Mutations in a minibinder against an Lrp/AsnC family regulator

The starting design is a 71-residue minibinder that lays its first helix and third strand against an Lrp/AsnC family transcriptional regulator from Enterobacteriaceae. The strand pairs with a target strand through backbone hydrogen bonds, while the helix rests on a neighboring target helix. All structures and binding effects here are computational predictions, with no experimental measurements behind them.

Target sequence: MIDDNDLKILKRLQSDCRIRLQELAQDIGLSISASRQKLKNLKEKGYIREQVYLLDNEKLGFSLAAFLMLKVSNHSEVCRRAFIDNVCSMDAVVGFFQTTGEYDYLLKVLVNDVKAFDEFYKSLISSVVGVRKIMTSFSMEKIKDTTELPIL

Starting design: SDELARELERLALSVARAFVEVNGLELSDVDIDIRVYRYEEGGRRYLEVTAEVRTPDGEVNVFEFHIREAN

In silico complex, binder last:
């Protein structure tokens, strides 16, 4: 069961996971002991999954972002499973969603340049049986892209 | 720019040919139609490149690329 103090802990940690326990306790208005117990419980229950560094894709040369909307004609479970497994194995795919509406799937793809995108696209086509339509939109400006949840 | 449009046309043709190969079709048996469409809206320039592949059974498969050009 998640209370208001648990949410304050989660809100603070998702923006600064290196905060010291004493500072965290002071920020939320709890004792160090109470804060430690809540943090332990949140980790044990899986509300806190992992700690990772966030990387700058532009500085690392991953400068081309593309969004692909796919429509497929073959909806058999065998073909669907094979498609999902193949796309999930592609490192360039950083987001993969089944969507409603005219298209069946949305992919977010992050690569270095157009040549890398071409190679990715050919791999995608080779991996999908029954591709009906793919619409690709390239991202021009990344205005907001955050891992933070809208807590409180 | 004309260079961006040419690059997207090459990509669209490359994708269309890959689609034909993956589906075990012959290039001589399909119609590949590449279209480039440019327009302005709200002072912004847009580029749409579309490859349509018509297979012998009359099906049309579509590969589109949309981008806003730098002004």
């Amino acid at each position: 069961m998640i209370d208001d103090n648990d949410l304050k802990i989660l809100k603070r940690l998702q923006s600064d996971c290196r905060i010291r326990l004493q500072e965290l306790a002071q920020d939320i208005g709890l004792s160090i002991s109470a804060s430690r117990q809540k943090l332990k419980n949140l980790k044990e229950k899986g509300y806190i999954r992992e700690q990772v560094y966030l990387l700058d894709n532009e500085k690392l040369g991953f400068s081309l972002a593309a969004f692909l909307m796919l429509k497929v004609s073959n909806h058999s479970e065998v073909c669907r499973r094979a498609f999902i497994d193949n796309v999930c194995s592609m490192d360039a795919v950083v987001g993969f969603f089944q969507t409603t509406g005219e298209y069946d799937y949305l992919l977010k793809v992050l690569v270095n340049d157009v040549k890398a995108f071409d190679e990715f696209y050919k791999s995608l086509i080779s991996s999908v049986v029954g591709v009906r339509k793919i619409m690709t939109s390239f991202s021009m400006e990344k205005i907001k892209d955050t891992t933070e949840l809208p807590i409180l | 720019s004309d260079e961006l449009a040419r690059e997207l046309e090459r990509l669209a043709l490359s994708v269309a040919r890959a689609f034909v190969e993956v589906n075990g079709l012959e290039l001589s048996d399909v119609d590949i139609d590449i279209r480039v469409y440019r327009y302005e809206e709200g002072g912004r320039r847009y580029l749409e490149v579309t490859a349509e592949v018509r297979t012998p059974d009359g099906e049309v498969n579509v590969f589109e690329f949309h981008i806003r050009e730098a002004n």

Each mutant is built on, and compared with, the working design, meaning the best one so far. Residues numbered above 100 belong to the target, and all others mentioned belong to the binder.

Carrying Glu7Asp, the binder is predicted to hold about as well as the starting design, which stays in place. Glu7, in the first helix, only grazes target Val114, and the shorter aspartate keeps the charge but finds no lasting partner. Binder Phe19 picks up a contact with target Val131, without evident benefit.

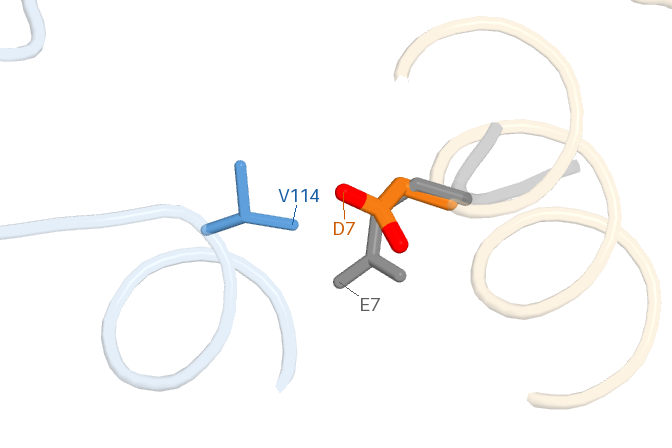
Glu7Asp near target Val114, with the old side chain gray, the new one orange and target residues blue. Each close-up shows one of several predicted models, with close polar atoms joined by dashes; a bond that most other predictions lack is treated as absent in the text.

Grafting Val62Ala onto the working design loosens its predicted grip, and the mutation is dropped. Val62, in the third strand, makes backbone hydrogen bonds with target Arg132 and Ile134 and leans on Lys133. The mutant cannot be placed on the target with confidence. Alanine offers less surface and favors strands less than valine does, which may undermine the pairing.

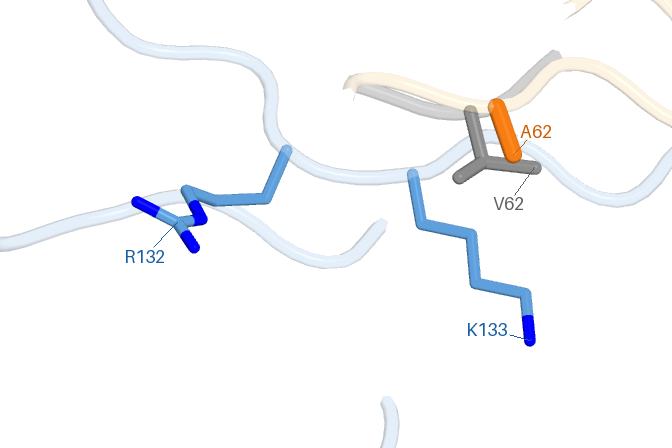
Val62Ala with target Arg132 and Lys133.

The Ile67Thr mutant's modelled grip is tighter than before, and it becomes the working design. Ile67, further along the strand, lies against target Phe138, whereas threonine just brushes Phe138 and Met140. Binder Arg68 now meets Met140 and Phe19 meets Val131, while His66 leaves Met135. Threonine keeps the branched shape that suits a strand, and its smaller size may let its neighbors settle better.

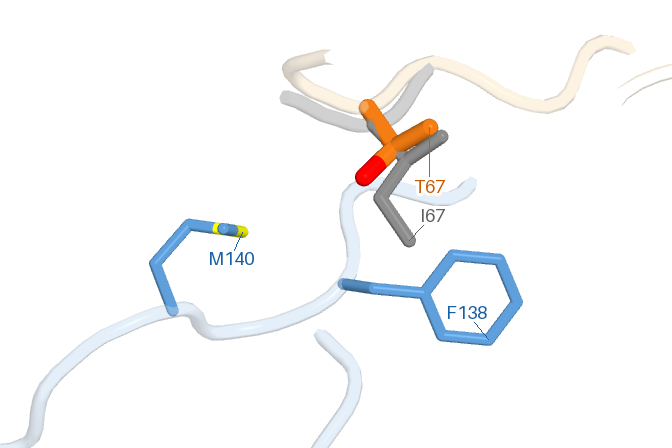
Ile67Thr with target Phe138 and Met140.

With Glu9Gln, the binder is probably no stronger or weaker, so Glu9 stays. Neither side chain at this helix position keeps in contact with the target, which likely explains why removing the charge matters so little.

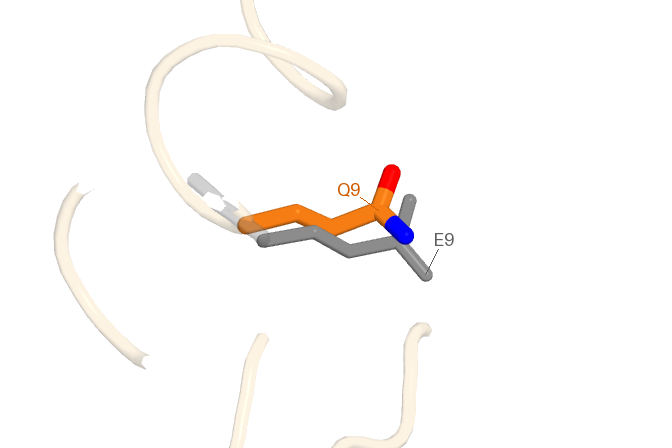
Glu9Gln, with no target residue close enough to be drawn.

Introducing Leu11Ile weakens the computed hold, and leucine is kept. Leu11 sits against Phe117 and Asp118 of the target helix, but isoleucine rests on Val114 instead. Binder Phe63 and Phe65 gain contacts with Ile125 and Phe117, respectively, while Phe19 loses Val131 and Arg68 loses Met140. Isoleucine branches closer to the backbone, which may shift how the helix seats.

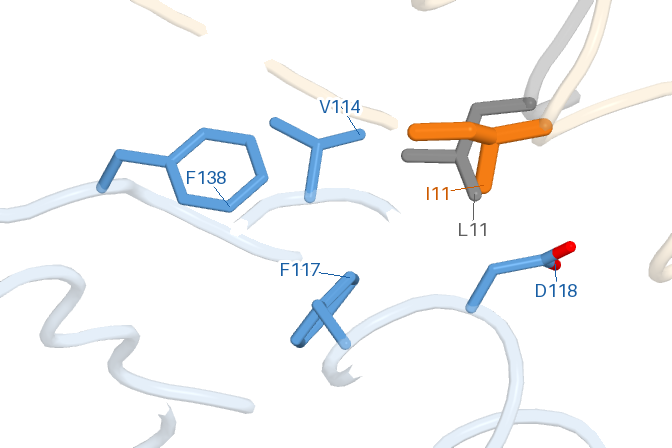
Leu11Ile with target Val114, Phe117, Asp118 and Phe138.

The Asn61Ala mutant is expected to grip more tightly, so the working design becomes Asn61Ala/Ile67Thr. Both side chains at this strand position only skim target Val131 and Arg132, but nearby binder Phe63 gains a contact with Ile125. Removing a polar amide may let this hydrophobic region fit more closely, though the evidence is indirect.

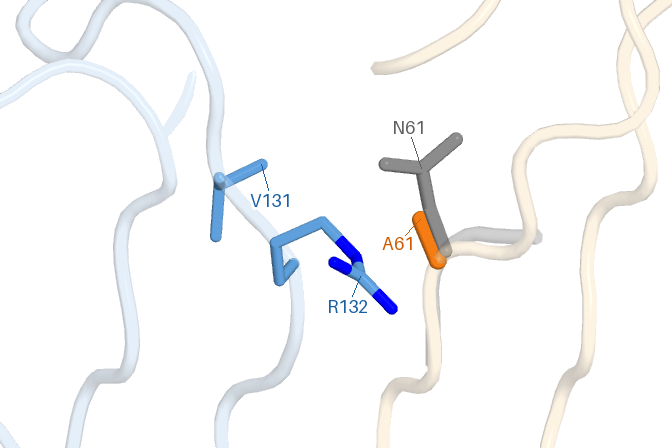
Asn61Ala with target Val131 and Arg132.

Carrying Leu8Ile, the binder probably holds much as before, and the mutation is not kept. Either residue reaches from the helix to target Phe138. Binder Glu64 adds side-chain packing with Lys133, while Val15 and Phe63 lose touch with Ile125. This position seems to accept either hydrophobic shape.

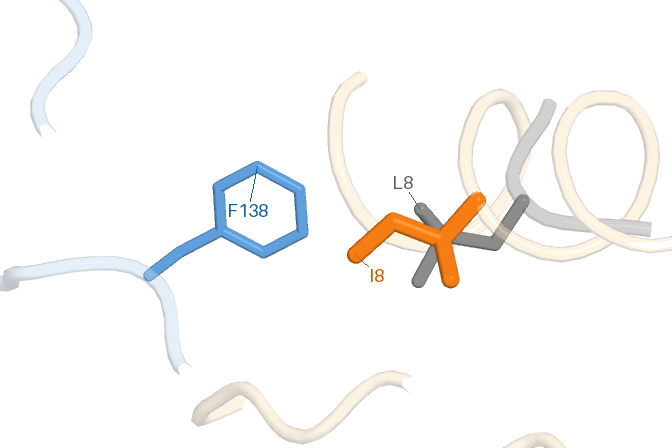
Leu8Ile with target Phe138.

Placing Val62Tyr in the working design loosens its predicted grip, so valine remains. Tyrosine preserves the backbone bonds to target Arg132 and Ile134 and the contact with Lys133. However, binder Phe19 and Phe63 both lose Val131, and Glu64 loses its salt bridge to Lys133. The bulky ring may disturb its surroundings. Together with the alanine result, this suggests a preference for a medium-sized side chain.

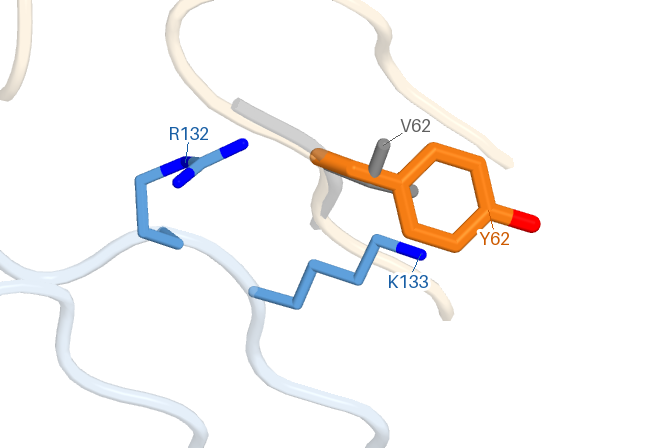
Val62Tyr with target Arg132 and Lys133.

The Glu64Arg mutant's computed grip is far looser than before, and it is set aside. Glu64, in the paired strand, forms a salt bridge with target Lys133. Arginine retains the backbone bonds to Ile134 and Thr136 and the contact with Met135, but the bridge goes, and binder Phe63 slips off Val131. A positive charge beside Lys133 plausibly turns attraction into repulsion.

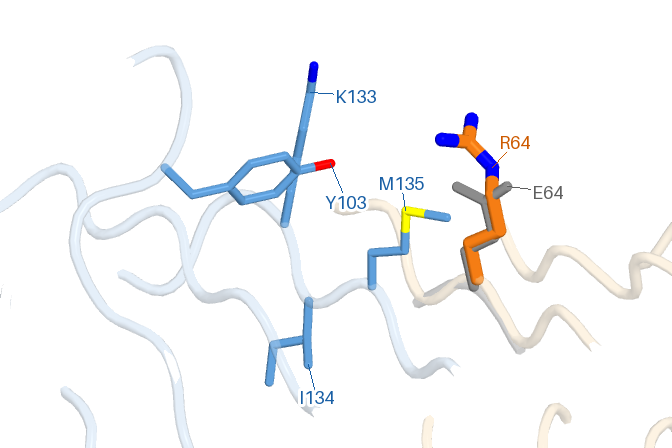
Glu64Arg with target Tyr103, Lys133, Ile134 and Met135.

With Phe63Tyr, the binder is probably much weaker, and phenylalanine stays. Phe63 nestles among target Tyr121, Ile125, Val131 and Ile134. Tyrosine keeps all of these except Val131, which binder Phe19 also loses, and the Glu64 salt bridge breaks. The added hydroxyl is likely hard to accommodate in this largely nonpolar pocket, where it takes up room and needs a hydrogen-bonding partner.

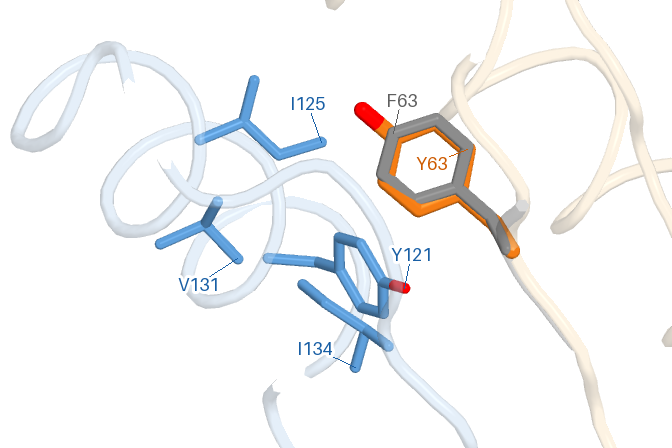
Phe63Tyr with target Tyr121, Ile125, Val131 and Ile134.

Grafting Phe19Ile onto the working design greatly loosens its modelled hold, and the mutation is discarded. Phe19 extends from the helix to target Ile125 and Val131, on the same patch as Phe63. The mutant has no reliably predicted binding position. Isoleucine is also hydrophobic, so the ring's reach and flat shape may be what matters.

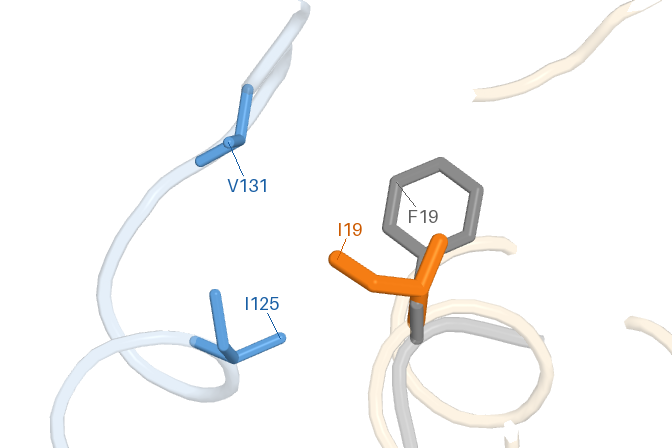
Phe19Ile with target Ile125 and Val131.

The His66Pro mutant's predicted grip is looser, so His66 is retained. In the working design its backbone hydrogen-bonds with target Thr136 and Phe138. Proline loses those bonds and simply lies against Met135. It has no backbone NH to donate and restricts the chain's shape, which probably frays this end of the strand pairing.

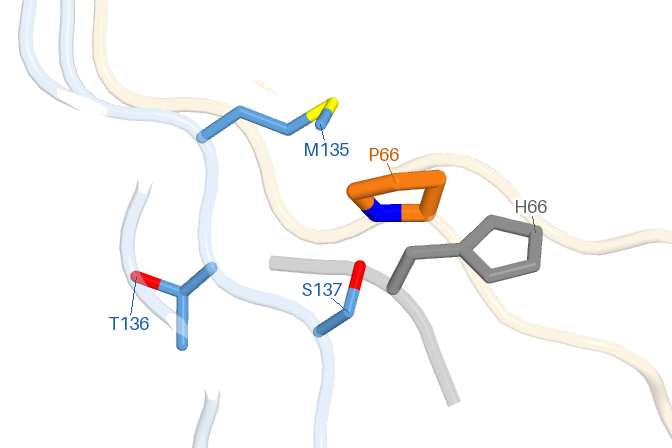
His66Pro with target Met135, Thr136 and Ser137.

Carrying Glu59Val, the binder is expected to be about as strong as before, and the working design is unchanged. Glu59, early in the third strand, forms a salt bridge with target Arg132 in the starting design but by now hardly reaches it. Valine makes a hydrogen bond to Arg132 through its backbone. The charge here appears dispensable.

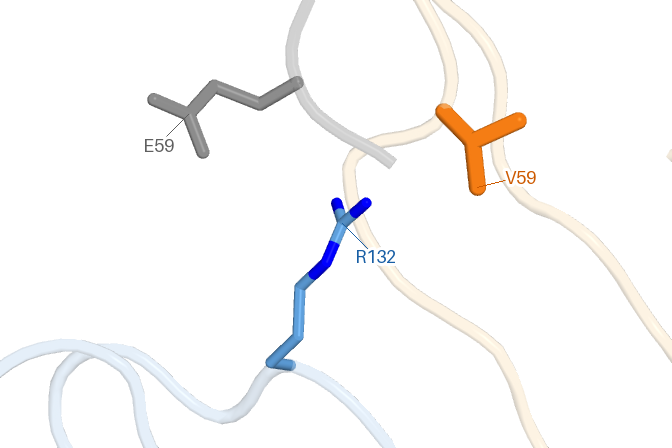
Glu59Val with target Arg132, the old binder laid onto the new pose.

Introducing Glu64Lys weakens the predicted grip, and glutamate stays. Like arginine, lysine keeps the backbone bonds to target Ile134 and Thr136 and the contact with Met135, but gives up the salt bridge to Lys133. The penalty is smaller this time, and Phe63 stays on Val131. Both results point to a preference for negative charge here.

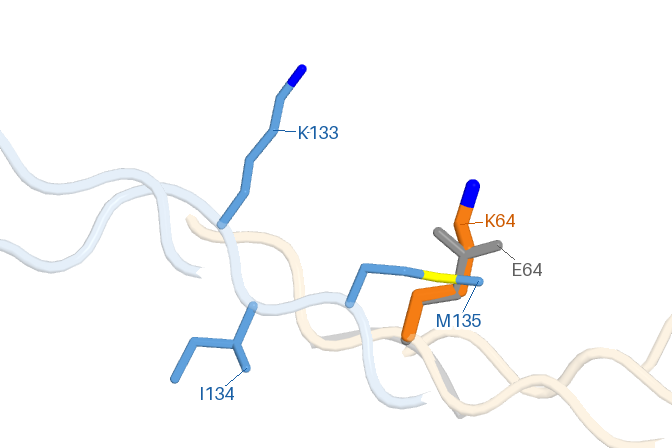
Glu64Lys with target Lys133, Ile134 and Met135.

The Phe65Ala mutant's computed hold is far looser, and it is not carried forward. Phe65 projects from the strand onto target Tyr121, Thr136 and Phe138. Without the ring, no dependable complex is predicted. A methyl group presumably leaves too much empty space between the target's helix and strand.

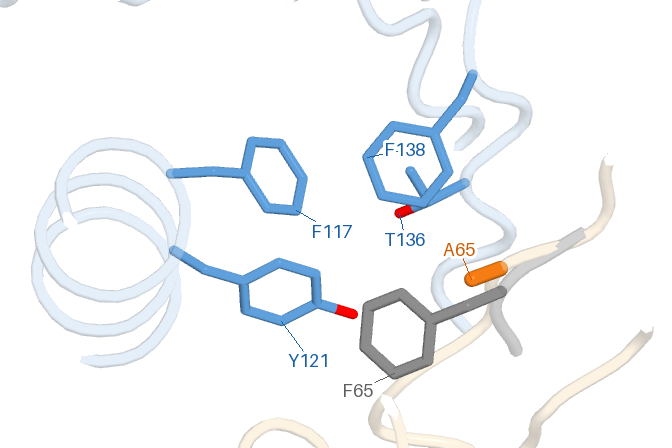
Phe65Ala with target Phe117, Tyr121, Thr136 and Phe138, the mutant laid onto the earlier design's pose.

With Val15Gly, the binder is probably stronger, and this becomes the working design. Val15 presses from the helix on target Tyr121 and Ile125, which glycine scarcely touches. Binder Leu11 gains Val114 and Ala18 gains Ile125, while Leu8 leaves Phe138, Ser14 loses its hydrogen bond to Lys122, and His66 loses its backbone bond to Phe138. Glycine usually destabilizes helices, but here the lost bulk may let the two helices sit closer. The mixed contact changes do not settle the reason.

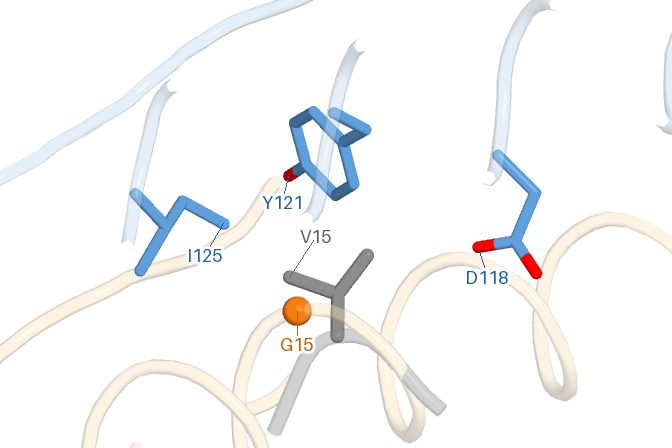
Val15Gly with target Asp118, Tyr121 and Ile125.

The best design overall is Val15Gly/Asn61Ala/Ile67Thr. It is predicted to bind far better than the starting design, and its interface is modelled with confidence.

Final design: SDELARELERLALSGARAFVEVNGLELSDVDIDIRVYRYEEGGRRYLEVTAEVRTPDGEVAVFEFHTREAN

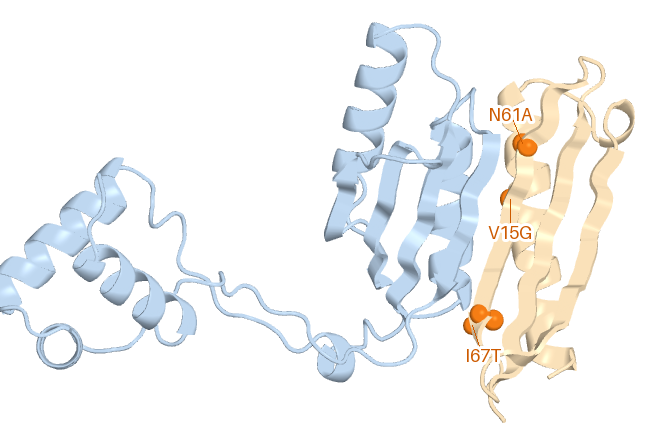
The whole final complex, with the target pale blue, the binder pale orange and side chains that differ from the start as orange spheres.

Against this target, the predictions favor a binder strand whose residues 62, 64 and 66 pair with the target backbone from Arg132 to Thr136. Valine suits position 62 better than alanine or tyrosine, position 64 wants glutamate facing Lys133 and no positive charge, and proline is best avoided at 66. Phenylalanines at 19, 63 and 65 cover the largely hydrophobic surface of target Phe117, Tyr121, Ile125, Val131, Ile134 and Phe138. Shrinking the side chain at 19 or 65, or adding a hydroxyl at 63, carries a large predicted cost. Leucine is preferred to isoleucine at 11, against the target helix.

Around these anchors, the predictions favor smaller residues: glycine at 15, alanine at 61 and threonine at 67. The substitutions tried at 7, 8, 9 and 59 make little difference, so those positions appear to offer the most freedom.